Target, the HTH-type transcriptional repressor RspR from Atribacteria: MALIKKDLFEEAYTIIKEMIMEGNLKPGERLVQEQIARNLGISRTPVMHALRILETEGLLTANPRTKVMQVRDLSQEELVTIFEIRLCIEPLATRYACQVITDEAVEELEKNFTAAFKNKNEKEYRRLDNKLHTYISEICPNRDLRDFTIRSGLISRFLIKGLIRPPRETYYEHLQVLEAFRKKQPQEAEKAMREHIKITLAYIQRSGKEE

Starting design, a 77-residue minibinder: NNFEEFLKKYKELLKDLFAYAAEAKKSGASLAEVKERFWQFNMELARMAREGKIDEKTMQKTVFDFLKIMFTLEDLI

The predicted pose of the binder on its target:
């Protein structure tokens, strides 16, 4: 019971973050603290704390005057910029992650991606896509690159959009990264991640022009 | 010219970043606002690179430099 009260912030944070990542809280949706607290069956204080952490991570934004929080809604230009910056950082973080990722982690990621893809489970595929990019950044042994990807909120900002390209296009690209990890080929892992991000950037740019 | 415009914008972004960080430290304000201002600066840099006002290498180096500055300020706050 005491641990449950101690963990209310962490539970609220986890639940709200999952709702955003799964698309249950849509981009631009305003977050009413009282309603969230009621829905979760807890007080407003741990909810408010969770929302502030999510804002710091880049998943939420607040109106400067009213302090009303909402799920970040990224314009097409913002997505282009995020992916341009990702090209500067994430492929190199992937090279370093290759040095430390375990065979067990690679096997689990590949198994789960393949199952989600073959079962056409796009919700799970989206979750795994988010997990792959987050995990690579978290295990990256280079502190500057880890800070650039995690502390900057770079990855968090784009994850709100969900799947930008369909799994049939990205699945084999993800497998190329995982294959390079399995073979202990850091430069090939970096190259595979760079190409993956480049293709998505081109897709975003092409989609903006069709509007 | 493009180099002078880049230098002017670069200096303005640094000045703004330090001003926001100083205000956050003084008032105890949220780091989210400082980080948001930092991200707006990165957006401007990428925009300049797309417009051909700076090359891609200059944009990349500047993004890295600003990220390191932001983390140093965050650790001090």

The site on the target was almost entirely helical. Its nonpolar residues included Ile82, Ile85, Cys88, Ile89 and Phe148. Around them lay the acidic Glu77, Glu78, Glu84 and Asp144, the basic Arg151 and Arg157, and, in a loop, Arg72. The binder faced this surface with its second and third helices. All structures and binding effects described here were computed, and none was measured.

Each step made one edit to the incumbent, the best design up to that point.

## Step 1: K35L

With K35L in place, the binder was predicted to underperform the incumbent. Lys35, in binder helix 2, had formed a hydrogen bond to the backbone of target Arg151, and the variant could not be placed on the target with confidence. Leucine has no side-chain donor, so loss of that bond was a plausible cause. Lys35 was retained.

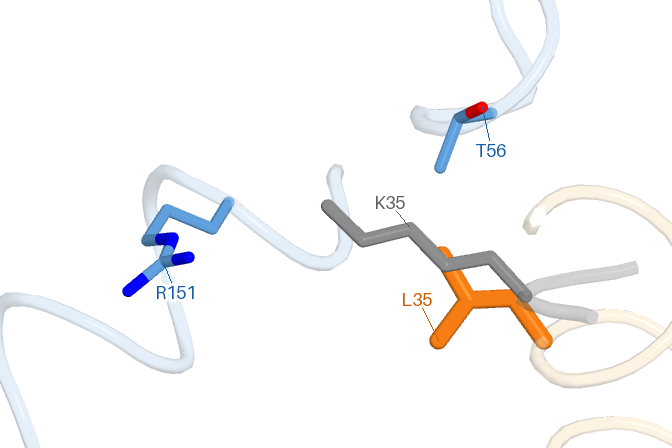
K35L near target Thr56 and Arg151, with the old side chain in gray, the new one in orange and target residues in blue. Here and below, any dashes link polar atoms that lie close in one sampled model; the discussion ignores those that don't recur across predictions.

## Step 2: E36T

Compared with the incumbent, E36T produced looser predicted binding. Glu36, in helix 2, had formed salt bridges with target Arg72 and Arg157, whereas the variant had no reliable pose. Threonine is short and neutral, and probably could not replace a carboxylate reaching toward two arginines. The edit was discarded.

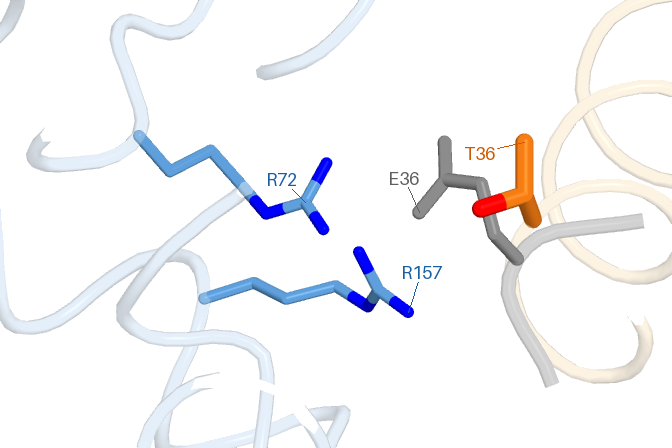
E36T, overlaid on the earlier design's pose, with target Arg72 and Arg157.

## Step 3: K68R

In the model, K68R left the binder about as good at binding the target as the incumbent. Lys68, in helix 3, had paired with target Asp144 and rested against Phe148. Arginine kept the salt bridge but not the Phe148 contact, while binder Trp39 exchanged target Leu154 for Ile82. Either positive side chain apparently served here, and with no gain the incumbent stood.

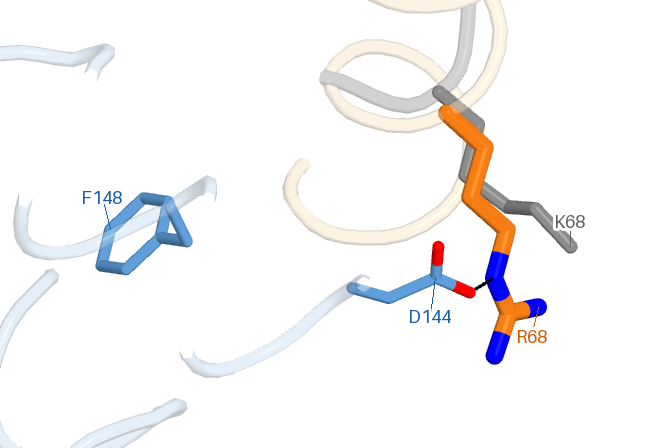
K68R beside target Asp144 and Phe148.

## Step 4: Q60N

The computed effect of Q60N on binding was unfavorable. Gln60, in helix 3, had lain against target Cys88, and the position of the variant on the target was uncertain. Asparagine carries the same amide on a chain one methylene shorter, so it may have lacked the reach for this contact. It is also less suited to a helix. The edit was not kept.

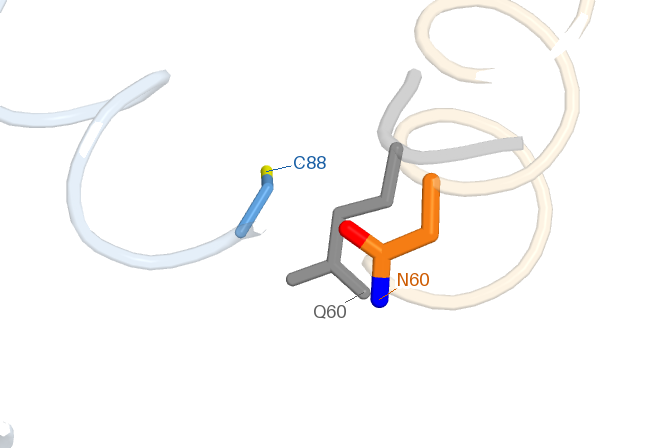
Q60N, superimposed on the earlier design's pose, with target Cys88.

## Step 5: R47M

With R47M, the binder likely ranked below the incumbent in predicted affinity. Arg47, in helix 2, had formed a salt bridge with target Glu77, and no dependable binding mode emerged for the variant. Methionine is long and flexible but uncharged, which suggested that this acidic part of the target needed a positive partner. Arg47 remained.

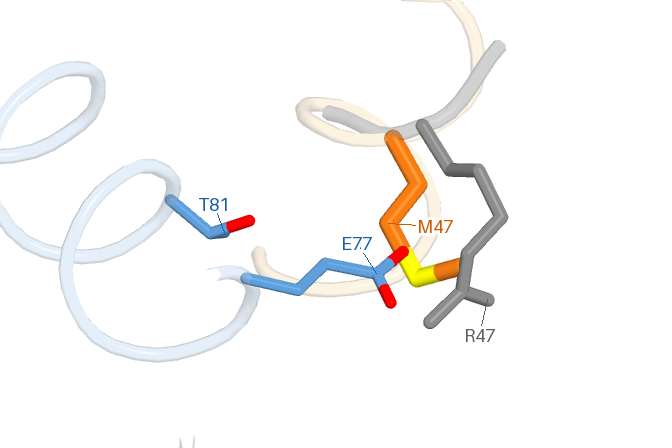
R47M with target Glu77 and Thr81.

## Step 6: M59F

With M59F in place, the binder was predicted to outbind the incumbent by a wide margin. Met59, in helix 3, had made no persistent contact with the target, whereas phenylalanine packed against target Glu84 and Cys88. The rigid ring probably covered unused surface formed by the cysteine and the aliphatic part of the glutamate.

Elsewhere, binder Trp39 traded target Leu154 for Ile82, as it had in step 3 without benefit, and binder Glu36 came close to the like-charged target Glu78. The new ring contacts were therefore the likeliest source of the gain. This variant became the incumbent.

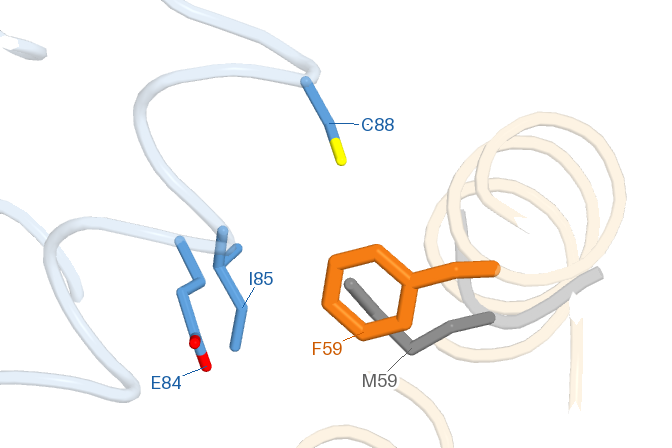
M59F with target Glu84, Ile85 and Cys88.

## Step 7: K68M

Relative to the new incumbent, K68M produced much looser modelled binding. Methionine only grazed target Asp144, preserving neither the salt bridge nor the Phe148 contact of Lys68. Arginine had also given up Phe148, at no evident cost, so the missing positive charge best explained the decline. Lys68 was kept.

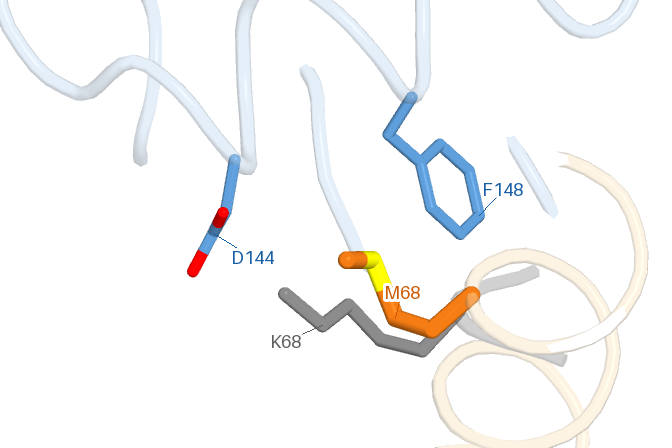
K68M beside target Asp144 and Phe148.

## Step 8: M70N

In the model, M70N left the binder far worse at binding the target. Met70, in helix 3, had packed against target Ser152, while asparagine made only glancing contact with Arg151 and Ser152. Binder Val63 and Glu74 gained packing against target Cys88 and Arg151, respectively, but the salt bridge from binder Lys68 to target Asp144 disappeared. Asparagine, a poor helix former, may have disturbed this stretch of helix and with it the nearby charge pair. The edit was rejected.

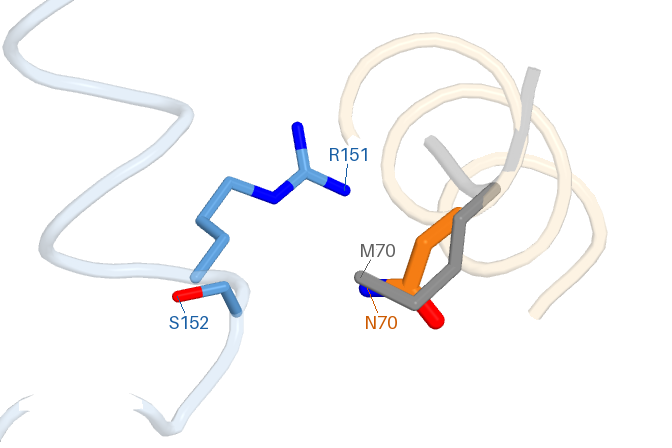
M70N with target Arg151 and Ser152.

## Step 9: M70Q

The computed effect of M70Q on binding was favorable. Glutamine lost the methionine's contact with target Ser152 and formed no lasting one of its own, so direct contacts did not explain the gain. Binder Glu36 no longer sat close to target Glu78, which may have eased repulsion. Glutamine also suits a helix better than asparagine, a possible reason why the two amides fared so differently. The incumbent now carried M59F/M70Q.

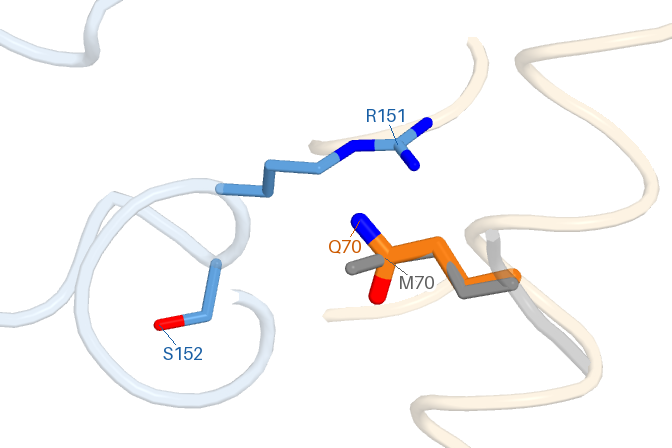
M70Q with target Arg151 and Ser152.

## Step 10: R50E

With R50E, the binder likely ranked far below the incumbent in predicted affinity. Arg50, in helix 2, had bridged target Glu77 and Glu84, donated a hydrogen bond to Thr81, and packed against Val80 and Glu84. The variant yielded no trustworthy pose. Reversing the charge presumably dismantled this network and set a carboxylate between two others. Arg50 was retained.

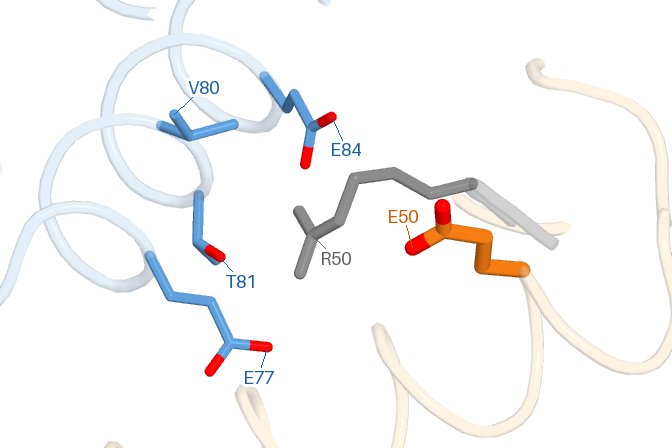
R50E, overlaid on the earlier design's pose, with target Glu77, Val80, Thr81 and Glu84.

## Step 11: F59Y

With F59Y in place, the binder was predicted to fall well short of the incumbent. Phe59 had lain against target Glu84 and Cys88, but the tyrosine variant could not be positioned reliably. The two residues differ only by a hydroxyl, which may have crowded the site or been buried without a hydrogen-bonding partner. Phe59 stayed.

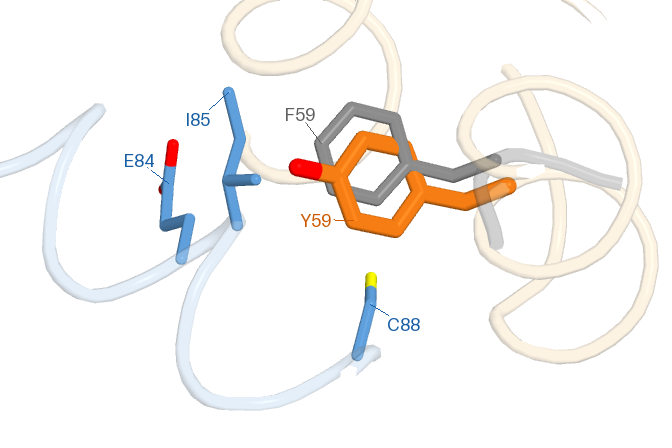
F59Y, superimposed on the earlier design's pose, with target Glu84, Ile85 and Cys88.

## Step 12: W39Y

Compared with the incumbent, W39Y produced weaker predicted binding. Trp39, in helix 2, had hydrogen-bonded to target Glu78 and packed against Glu78, Thr81, Ile82 and Arg157. Tyrosine preserved the hydrogen bond and the contacts with Glu78 and Arg157, and added Leu154, but lost Thr81 and Ile82. Binder Arg47 also stopped packing against target Glu77. The smaller ring seemed to fill the space less completely than the indole, and the edit was dropped.

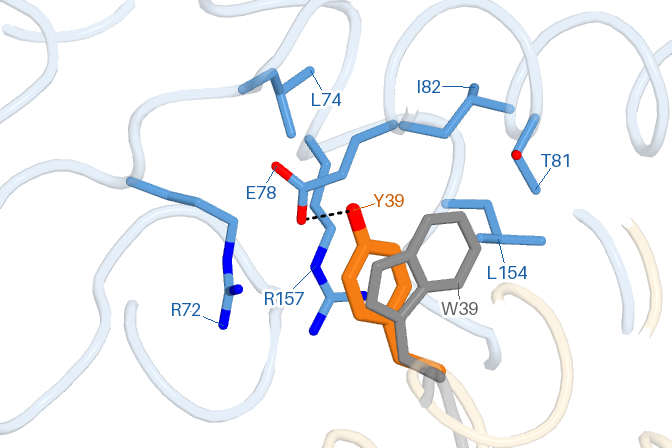
W39Y among target Arg72, Leu74, Glu78, Thr81, Ile82, Leu154 and Arg157.

## Step 13: A46H

In the model, A46H left the binder much worse at binding the target. Ala46, in helix 2, had sat against target Thr81, and the histidine variant had no well-defined pose. Contact through a lone methyl group implied that the two helices were close here, probably too close for an imidazole ring. Ala46 remained.

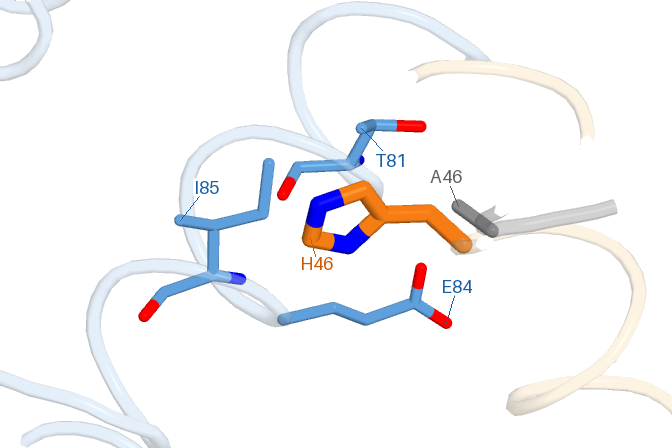
A46H, overlaid on the earlier design's pose, with target Thr81, Glu84 and Ile85.

## Step 14: Q60E

The computed effect of Q60E on binding was favorable. In the incumbent, Gln60 had both packed against target Cys88 and formed a hydrogen bond to its backbone. Glutamate kept only the packing, so the contacts did not account for the improvement. Unlike asparagine in step 4, it preserved the length of glutamine, suggesting that reach mattered more than the amide. The incumbent became M59F/Q60E/M70Q.

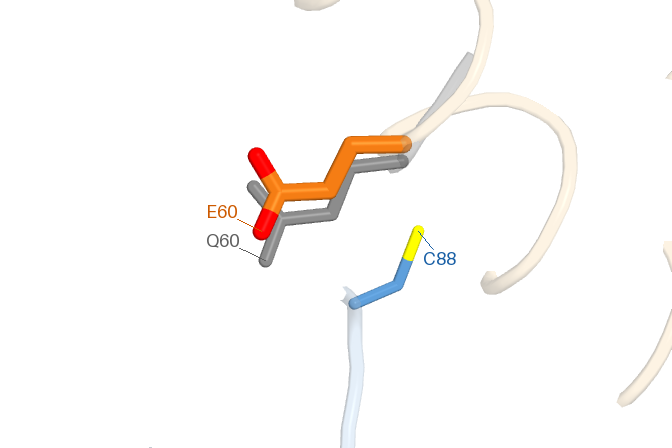
Q60E beside target Cys88.

## Step 15: K57E

With K57E, the binder likely ranked below the incumbent in predicted affinity. Neither residue at this helix 3 position made sustained contact with the target, leaving the loss without a direct explanation. The charge reversal might have affected the binder's own fold or its longer-range attraction to the acidic part of the site. The edit was discarded.

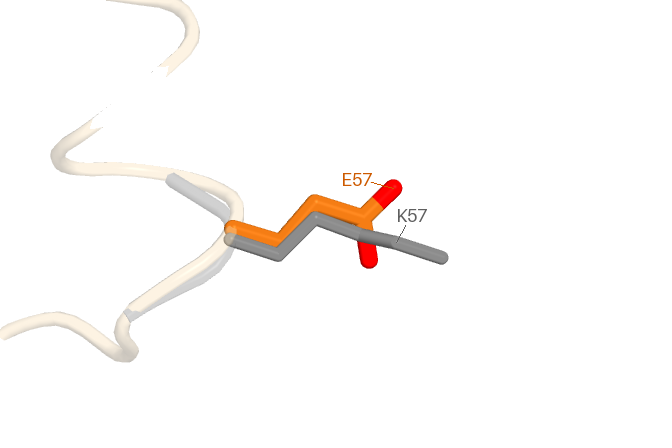
K57E, with no target residue near enough to be drawn.

## Step 16: K11E

With K11E in place, the binder was predicted to underperform the incumbent. Position 11 lay in helix 1, and neither lysine nor glutamate engaged the target steadily. As at position 57, any effect was presumably indirect. Lys11 was kept.

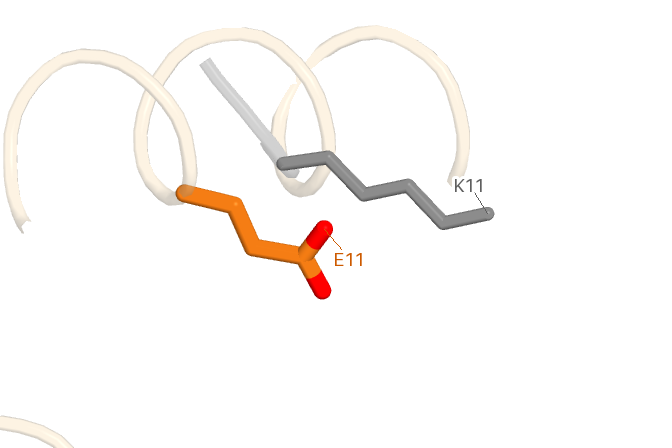
K11E, with the old binder superimposed on the new pose and no target residue near enough to be drawn.

## Final design and what the target favored

The best design overall carried M59F/Q60E/M70Q. It was predicted to bind far better than the starting design, and its interface was modelled with confidence.

Final sequence: NNFEEFLKKYKELLKDLFAYAAEAKKSGASLAEVKERFWQFNMELARMAREGKIDEKTFEKTVFDFLKIQFTLEDLI

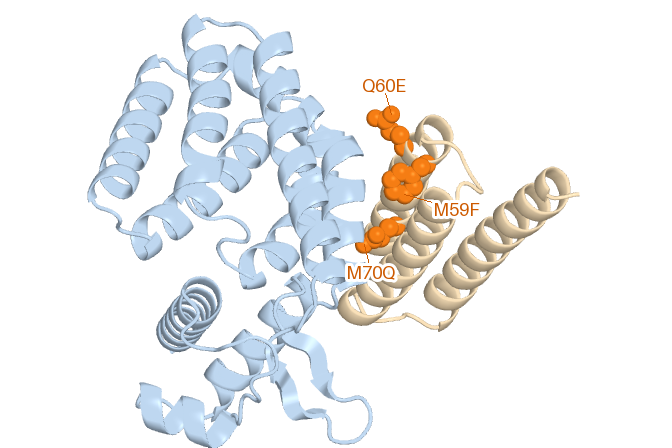
The whole final complex, with the target in pale blue, the binder in pale orange and the side chains changed by M59F/Q60E/M70Q as orange spheres.

The predictions favored close packing along the target helix running from Glu77 to Ile89. On the binder, this meant a large indole at position 39 against target Thr81 and Ile82, a small side chain at 46, and phenylalanine at 59 over target Glu84 and Cys88. Binder Val63, Phe64, Leu67 and Phe71 extended the nonpolar contact across target Ile85, Ile89 and Phe148, although none was varied.

Around this core, the predictions favored complementary polar groups. Binder Arg47 and Arg50 faced the target's Glu77 and Glu84 patch, lysine or arginine at 68 met target Asp144, Glu36 met target Arg72, and Lys35 bonded to the backbone of target Arg151. Binder Glu74 and Asp75, also untested, paired with Arg151. Glutamate at 60 and glutamine at 70 were preferred, for reasons the contacts left open.

The predictions argued against neutralizing or reversing the charges tested at the interface, adding bulk at 46, placing tyrosine at 39 or 59, and shortening 60 or 70 to asparagine. They also disfavored replacing Lys11 or Lys57 with glutamate, even though neither was in steady contact with the target.